# Notebook: a minibinder against a MarR family transcriptional regulator

The target is a DNA-binding MarR family transcriptional regulator from Micrococcales; the sequence shown may be one domain of it.

Target sequence: MSIDESDEVMRSRLDHTINRDHYTPALVSLVSNYLLWGGSKVFRHHFGLGTNEWRILSALSNHPGISASEVTAVLEVNKSIASRSTTVLLERNLIRILIEGGARRMYLTAQGVEVHNAMVPIALERERVLQSGLTEDEVGQLQSLLLRVIDGAPGLKLLDEEYLAEPSLTTSLD

Starting minibinder, 78 residues: DEDLEEVYEDDLDQMENFAQQARDFLGSDDDLDFDLADIIEKFKKKAKKVKNIDELMEVFEDSMYEIQQKAFEKQANR

Modelled complex:
């Protein structure tokens, strides 16, 4: 690292950097953000529901009766946000929670199914537009490759545990 | 109250991360940097006035959409 001592800042590009165009996490994150926020605005305009509510409805369409804790895990958001999204859907009578076998299990109501089914074609059209530069075969390959990347997640968990067992790297910069 | 502050900090972190992703991908310049900073400052001001998580999330989603729109404008001009 080269620092200009007169200003105590680095004014030159570092010798070793991560190139944004060749770093998969950056590309995936940007694509997700490009898709997500326009979708949230569209869904709120037409249904009064945000992306998190859509994700809950979608999860329940695929897996009726999963627990409230499993829905929270699927959303990968703050527990307070997940709780608020669930409350919105309950107040709108789009989902119902039943106590079955000692667990709180979530289901779409008939109204929830109707709303979900109205949201699906919008979600699919937005996907088609975003991927319009790809052939059908390229879309299939992209999805296949992303699934293989996801399969690596257990290895990343083990690596993170190894780093967390080490002393903080900032204490070694002295 | 405590939940609201925690959600605010998560939202702000996500917003700053998205702005940085846009600058990294599109190339930073004075106009983009100013526009993104302005959006974030307006979010902070609006967030001071919210009374609950529902209001905060609406302000956050609108602000994230504004960041996206600035990114699209810059991308279209590349």
């Amino acid at each position: 690292m080269s620092i200009d001592e007169s200003d105590e800042v680095m004014r030159s590009r570092l010798d070793h950097t991560i190139n944004r165009d060749h770093y998969t996490p950056a590309l995936v994150s940007l694509v997700s953000n490009y898709l997500l926020w326009g979708g949230s605005k569209v869904f709120r305009h037409h249904f009064g529901l945000g992306t998190n509510e859509w994700r809950i409805l979608s999860a329940l369409s695929n897996h009726p009766g999963i627990s409230a804790s499993e829905v929270t895990a699927v959303l990968e958001v703050n527990k307070s946000i997940a709780s608020r999204s669930t409350t919105v859907l309950l107040e709108r009578n789009l989902i119902r929670i039943l106590i079955e076998g000692g667990a709180r299990r979530m289901y779409l109501t008939a109204q929830g199914v109707e709303v979900h089914n109205a949201m699906v074609p919008i979600a699919l059209e937005r996907e088609r537009v975003l991927q319009s530069g790809l052939t059908e075969d390229e879309v299939g390959q992209l999805q296949s490759l992303l699934l293989r990347v996801i399969d690596g997640a257990p290895g990343l968990k083990l690596l993170d545990e190894e780093y967390l067992a080490e002393p903080s790297l900032t204490t070694s910069l002295d | 109250d405590e939940d609201l502050e925690e959600v605010y900090e998560d939202d702000l972190d996500q917003m700053e991360n998205f702005a940085q992703q846009a600058r990294d991908f599109l190339g930073s310049d004075d106009d983009l940097d100013f526009d993104l900073a302005d959006i974030i400052e307006k979010f902070k001001k609006k967030a001071k006035k919210v009374k609950n998580i529902d209001e905060l999330m609406e302000v956050f989603e609108d602000s994230m959409y504004e960041i996206q729109q600035k990114a699209f404008e810059k991308q279209a001009n590349r």

Structures and outcomes here are all computed: no affinity was measured for any of these designs, so each verdict is a prediction.

## D to Y at position 10, D to L at position 11, F to A at position 60, Q to I at position 68

Measured against the starting design, the first incumbent, this design ranks higher, and all four mutations are carried forward. Positions 10 and 11 sit on binder helix 1, 60 and 68 on helix 3. D10 has only slight contact with target N78, whereas Y10 lies against V77, N78 and I81. L11 adds a light touch on W37 and I81. A60 gives up F60's contact with W37. I68 loses Q68's hydrogen bonds to the backbone of N33 and Y34 but still covers Y34 and W37. A likely reason is that nonpolar and aromatic side chains suit this surface better than the acids did, though the four mutations are not separated.

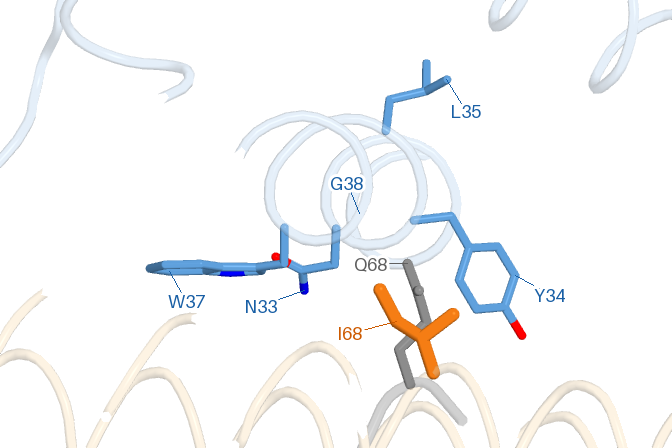
Q to I at position 68, with the old side chain in gray, the new one in orange and target residues, including N33, Y34 and W37, in blue. Only one of the repeated predictions is pictured each time, with dashes for its possible hydrogen bonds; the text counts only contacts that most of the models share.

## F to Q at position 18, D to Y at position 24, M to K at position 64, I to L at position 68

Predicted binding is reduced by a large margin, and the incumbent stays. The model finds no dependable placement for this design, so only the lost contacts can be read. In the incumbent, F18 on helix 1 rests on target L30, N33 and Y34; D24, further along that helix, forms a salt bridge with R20; M64 and I68 on helix 3 both cover W37. Polar Q18 and charged K64 probably suit these largely nonpolar contacts poorly, while Y24 cannot supply the negative charge that pairs with R20. The I to L change is mild by comparison, but its own effect is unknown.

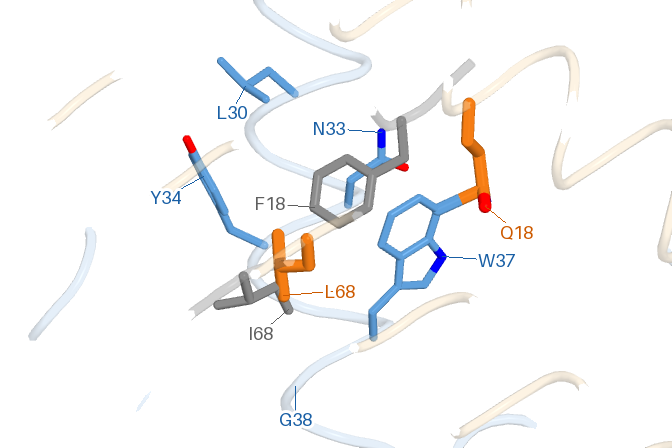
I to L at position 68 and F to Q at position 18, near target L30, N33, Y34 and W37.

## D to E at position 3, I to A at position 39

Predicted binding is essentially unchanged, so the incumbent is kept. Position 3 is near the start of helix 1, where D3 just reaches target S80; the longer E3 hydrogen-bonds to S80 and rests against it. Position 39, on helix 2, faces no target residue before or after. Elsewhere, binder Q21 loses its packing against S29. The extra contact at S80 appears to be worth little by itself, perhaps because E keeps the same charge as D.

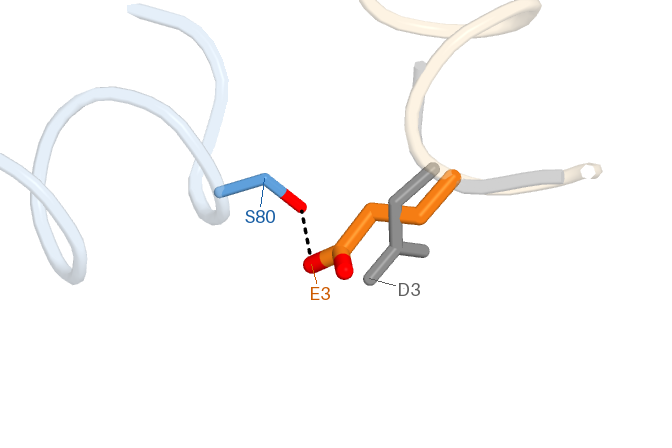
D to E at position 3, beside target S80.

## Y to S at position 10, Q to E at position 21, D to E at position 54, E to G at position 61

This design ranks far lower than the incumbent, which remains in place. On helix 1, S10 loses every contact Y10 made with target V77, N78 and I81, while E21 keeps the hydrogen bonds to S29 and N33. On helix 3, E54 still touches R84 but without D54's salt bridge, and G61 drops both the salt bridge with R44 and the hydrogen bond to S40. Binder A71 and F72 also come away from Y34. The loss of aromatic bulk at 10 and of charge at 61 probably matters, but the design cannot apportion the blame.

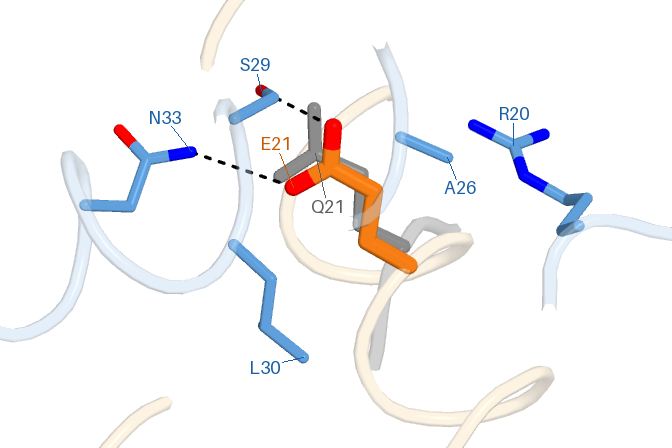
Q to E at position 21, near target R20, A26, S29, L30 and N33.

## Q to Y at position 21, D to S at position 24, F to L at position 25, D to H at position 54

The calculation disfavors this design, and the incumbent stands. Y21 swaps hydrogen bonds to target S29 and N33 for packing against A26 and S29. S24 still hydrogen-bonds to R20, and H54 still touches R84, but both salt bridges are gone. L25 actually touches more residues than F25 did, reaching R20 and L27 as well as L30. Losing two acids that face target arginines is a plausible reason for the drop.

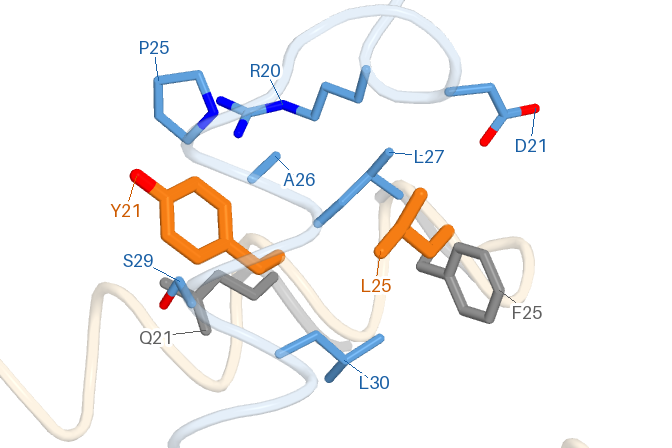
F to L at position 25 and Q to Y at position 21, near target R20, A26, L27, S29 and L30.

## Q to L at position 21, D to N at position 24, D to N at position 35, K to G at position 49

Predicted binding is about level with the incumbent's, and nothing is carried forward. L21 loses the hydrogen bonds to target S29 and N33 but packs against A26 and S29. N24 has no salt bridge with R20, though its backbone hydrogen-bonds there and the side chain stays close. Positions 35 and 49, on helix 2, touch no target residue in either design. The nonpolar contact made by L21 may offset some of the lost polar ones; equally, small gains and losses may be cancelling across the set.

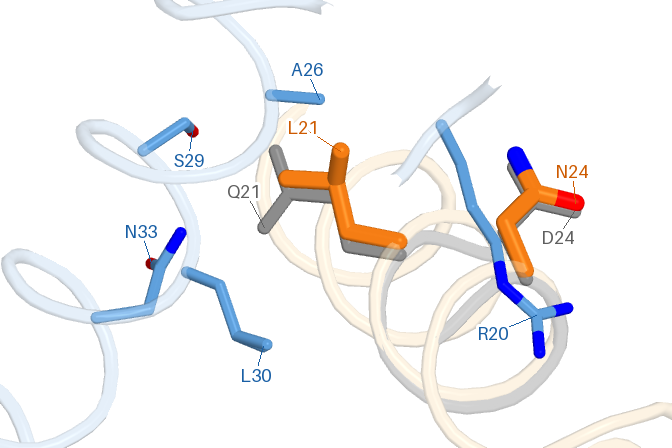
Q to L at position 21 and D to N at position 24, near target R20, A26, S29, L30 and N33.

## F to H at position 18, D to E at position 24, E to M at position 58, M to E at position 64

This design is predicted to impair binding, and the incumbent holds. H18 touches target N33 and W37 but leaves L30 and Y34. E24 preserves the salt bridge with R20, so that contact offers no explanation. On helix 3, M58 gains packing against R44, and E64 stays against W37 as M64 did. Q75 picks up a hydrogen bond to Y34, while E61 loses its bond to S40. The likeliest weakness is more polar or charged chemistry at 18 and 64, beside aromatic target residues.

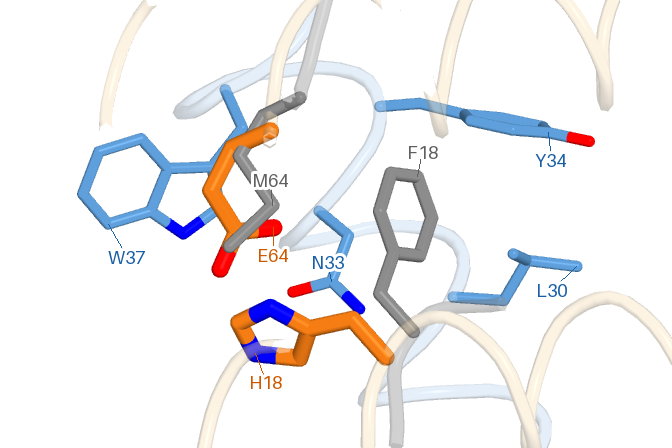
F to H at position 18 and M to E at position 64, near target L30, N33, Y34 and W37.

## Y to D at position 10, L to N at position 11, S to P at position 28, N to K at position 77

The design falls far below the incumbent, which is retained. Its docked arrangement is not reliable enough to read new contacts. D10 and N11 restore polar chemistry where Y10 covers target V77, N78 and I81 and L11 lightly meets W37 and I81. S28, in the loop after helix 1, and N77, near the end of the chain, make no steady contact in the incumbent. Losing nonpolar surface at 10 and 11 is a reasonable suspect, but P28 could also disturb the binder's own fold.

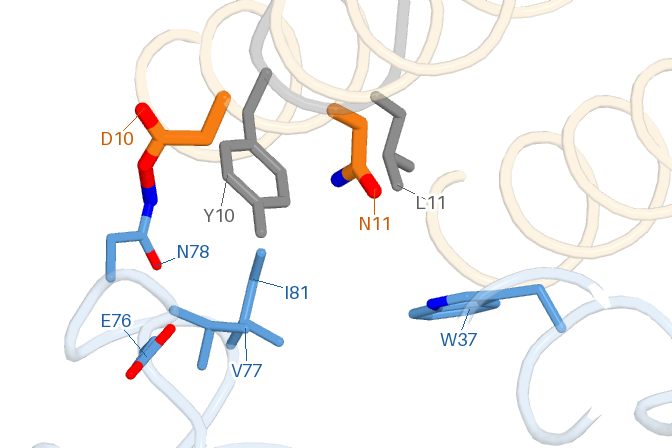
Y to D at position 10 and L to N at position 11, near target W37, V77, N78 and I81.

## Q to I at position 21, M to R at position 64

Affinity is expected to be greatly reduced, and the incumbent is unchanged. Again the predicted placement is too uncertain to interpret. I21 cannot make Q21's side-chain hydrogen bonds to target S29 and N33, yet L21 lacked them too in a design that held level. That shifts suspicion toward R64, which puts a charge where nonpolar M64 covers W37. The pair was not split, so this remains an inference.

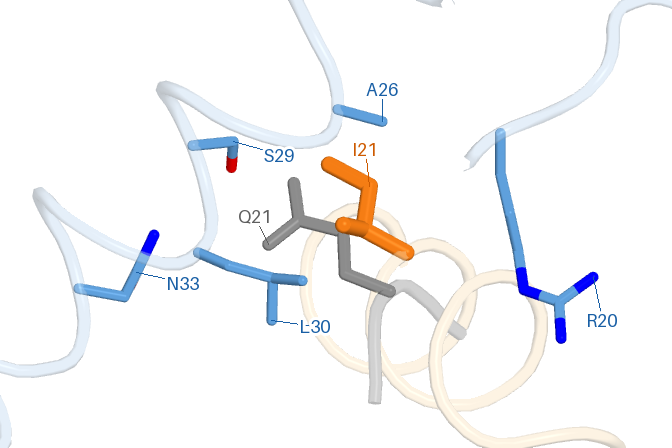
Q to I at position 21, near target R20, A26, S29, L30 and N33.

## Y to K at position 10, F to Y at position 18, E to D at position 61, Y to I at position 65

The calculation strongly disfavors this design, leaving the incumbent as it was. No trustworthy arrangement emerges. K10 replaces the aromatic ring over target V77, N78 and I81 with a flexible charged chain. Y18 and D61 are conservative changes, but both sit at busy contacts: F18 with L30, N33 and Y34, E61 with W37, S40 and R44. I65 removes the tyrosine that rests on G38 and K41. Exchanging aromatic surface for charge at 10 is the clearest chemical mismatch, though not a proven cause.

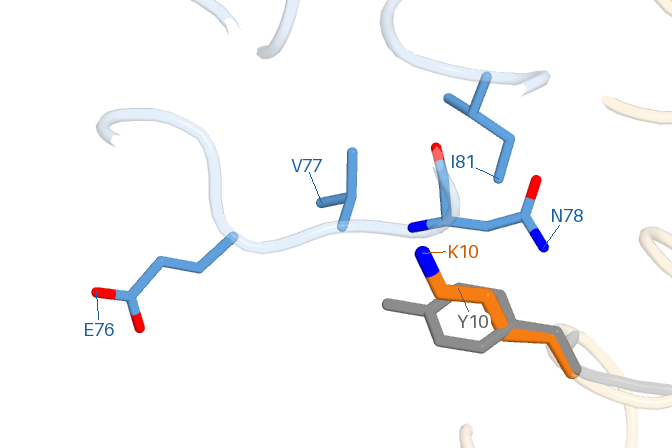
Y to K at position 10, with the variant laid onto the earlier design's pose, near target E76, V77, N78 and I81.

## Q to E at position 21, E to A at position 58, Y to H at position 65, A to R at position 71

This design ranks lower, so the incumbent stays. Its contacts look respectable: E21 keeps the hydrogen bonds to target S29 and N33 and adds packing on L30, while R71 gains a hydrogen bond to Y34. A58 loses only E58's slight contact with R44. H65 still rests on K41 but no longer on G38. The smaller aromatic surface at 65 may contribute; otherwise the contacts do not explain the result.

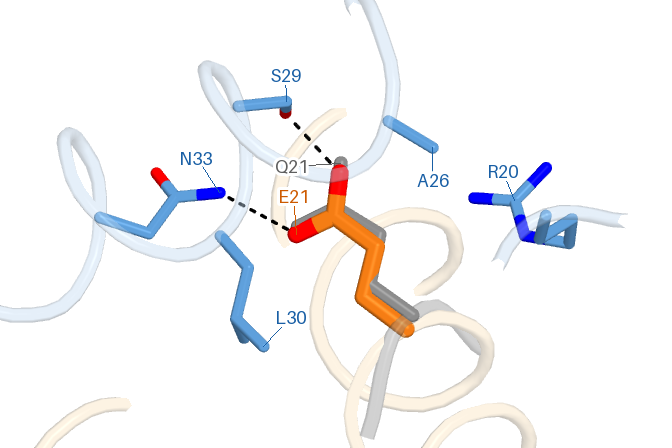
Q to E at position 21, near target R20, A26, S29, L30 and N33.

## E to S at position 6, Y to I at position 10, E to W at position 61, D to Y at position 62

Predicted binding is reduced sharply, and the incumbent remains. The model cannot place this design with confidence. S6 replaces a residue with only slight contact at target N78, and I10 is nonpolar but lacks Y10's aromatic ring. On helix 3, W61 and Y62 remove two acids that form salt bridges with R44 and K41. Losing both negative charges opposite basic target residues is a sound candidate for the fall.

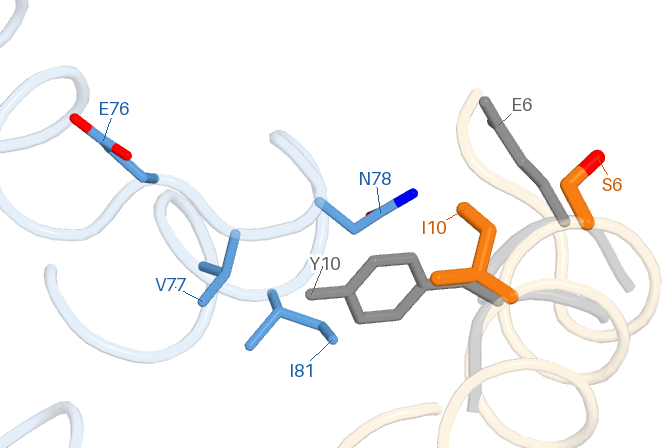
Y to I at position 10 and E to S at position 6, with the variant laid onto the earlier design's pose, near target E76, V77, N78 and I81.

## Q to E at position 21, F to P at position 25, D to L at position 62, Y to M at position 65

The design is predicted to bind less well than the incumbent, which is kept. E21 loses the bond to target N33 but keeps one to S29, and its backbone now bonds to R20. P25 moves from L30 to R20 and D21. L62 makes no steady contact, ending D62's salt bridge with K41, and M65 keeps K41 but not G38. F18 also leaves Y34. The lost charge pair at 62 is one likely cost; proline within helix 1 may be another.

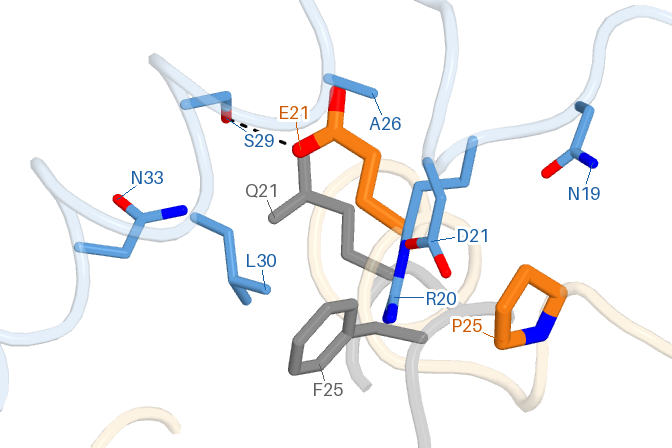
Q to E at position 21 and F to P at position 25, near target R20, D21, A26, S29, L30 and N33.

## M to G at position 64, A to H at position 71

This design is favored by the calculation and becomes the incumbent, carrying both mutations forward. G64 retains only a slight contact with target W37, but binder M15 and F18 now rest against that tryptophan. H71, on the same helix, keeps A71's packing on Y34 and adds a hydrogen bond to it. Some contacts go: M57 leaves W37, and E61 loses its bond to S40. The gain may reflect H71's added polar and aromatic contact, but the two mutations are not isolated.

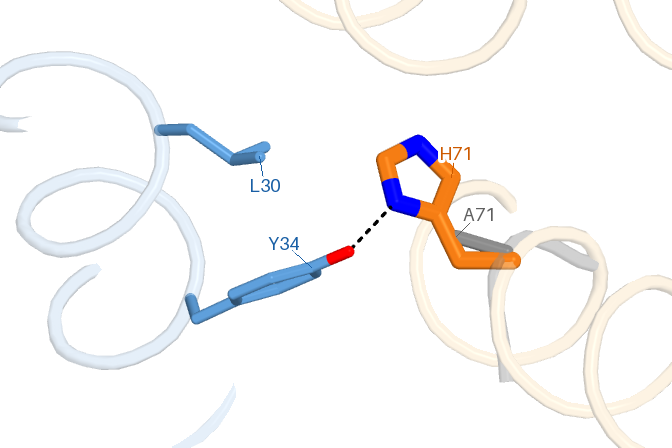
A to H at position 71, near target L30 and Y34.

## F to Q at position 18, F to Y at position 25, M to F at position 57, E to T at position 58

Against the new incumbent, this design ranks far lower and is set aside. No reliable docking is predicted. F18 now covers target N33, Y34 and W37, F25 meets L30, and M57 rests on I81; E58 has no steady contact. Q18 probably costs nonpolar surface, as in the earlier design that carried it. Y25 and F57 remain aromatic, so their part is harder to judge.

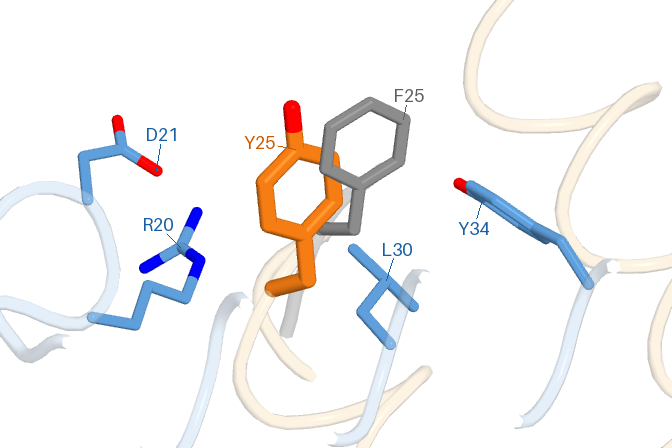
F to Y at position 25, near target R20, D21, L30 and Y34.

## D to S at position 3, Y to F at position 10, Q to R at position 14, H to F at position 71

Predicted binding is much reduced, and the incumbent stays. S3 hydrogen-bonds to target S80 but lacks D3's packing. F10 keeps V77 and I81 but loses N78. R14 exchanges a slight contact with W37 for slight ones with L36 and E76. F71 gains L30 but gives up H71's hydrogen bond to Y34. Lost polar contacts may contribute, yet these modest changes do not account for so large a drop.

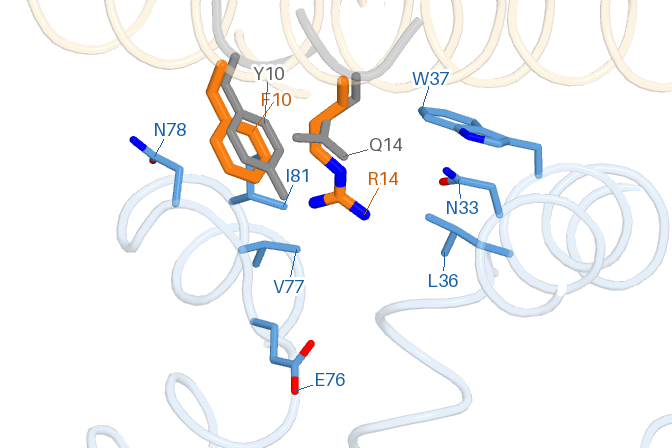
Y to F at position 10 and Q to R at position 14, near target L36, W37, E76, V77, N78 and I81.

## L to R at position 11, I to L at position 53

This design ranks lower, and the incumbent is retained. R11 rests against target W37 but no longer reaches I81, and binder M15 loses its contact with W37. L53, at the start of helix 3, touches R84 just as I53 did. N17 even gains a hydrogen bond to S29. Placing a charge at 11, in a largely nonpolar patch, is the more plausible cause.

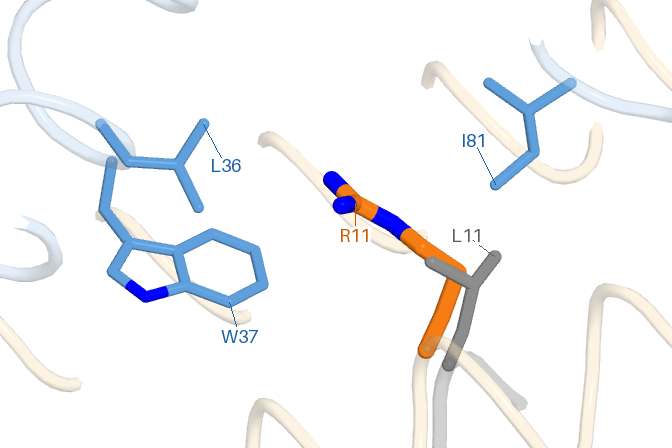
L to R at position 11, near target L36, W37 and I81.

## D to E at position 3, E to Q at position 5, E to S at position 6, Q to A at position 14

Predicted binding is improved, and all four helix 1 mutations enter the incumbent. E3 adds a hydrogen bond to target S80 while keeping its packing there. S6 turns a slight contact with N78 into a hydrogen bond. Q5 touches nothing steadily, as E5 did, and A14 keeps the same faint contact with W37. The new polar contacts at S80 and N78 may help, but D to E at position 3 had changed little earlier, so the gain cannot be pinned on it.

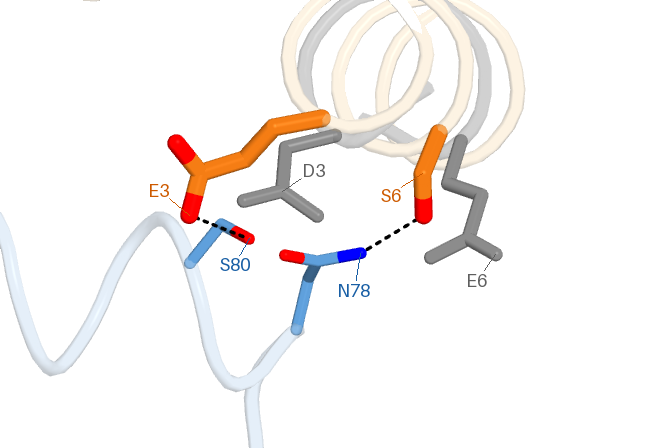
D to E at position 3 and E to S at position 6, near target N78 and S80.

## The best design

The last design is the best overall, and it is predicted to rank far above the start. It differs at ten positions: E3, Q5, S6, Y10, L11, A14, A60, G64, I68 and H71.

Final design: DEELQSVYEYLLDAMENFAQQARDFLGSDDDLDFDLADIIEKFKKKAKKVKNIDELMEVAEDSGYEIIQKHFEKQANR

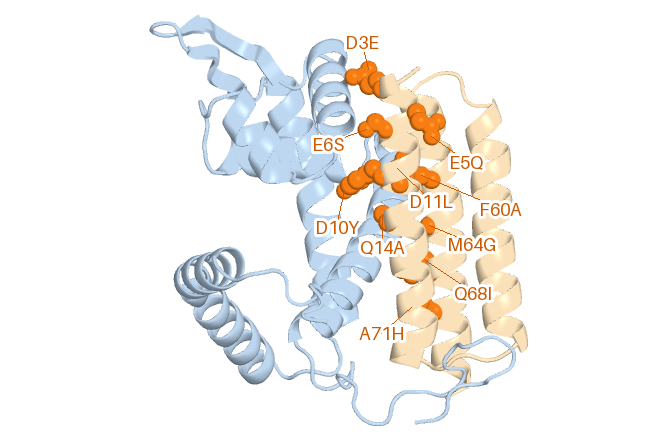
The whole final complex, with the target in pale blue, the binder in pale orange and the side chains that differ from the start as orange spheres.

## What this target wants from a binder

The predictions favor a two-helix interface with an aromatic and nonpolar center and acids around it. On helix 1, Y10 covers target V77, N78 and I81; every replacement tried there sits in a design that ranks far lower, though never alone. F18 serves N33, Y34 and W37, and its Q, Y and H variants all fall in weaker designs. F25 and L11 also look worth keeping.

Around that center, acids suit the target's basic residues: D24 for R20, D54 for R84, E61 for R44 and D62 for K41. Position 24 has some latitude, since N appears in a design that held level. Y65, over G38 and K41, has no successful substitute here. Q21 hydrogen-bonds to S29 and N33, but L is tolerated in one combination.

Near W37, the predictions favor G at position 64 over K, R or E, while H71 suits Y34 better than the combinations carrying R or F. At the edge, E3 and S6 offer polar partners for S80 and N78, probably with modest effect.

What to avoid, on these predictions, is charge at 10, 11 or 64, loss of the acids facing K41 and R44, and proline at 25 or 28. Most of these lessons come from grouped mutations, so single changes would be the natural next test.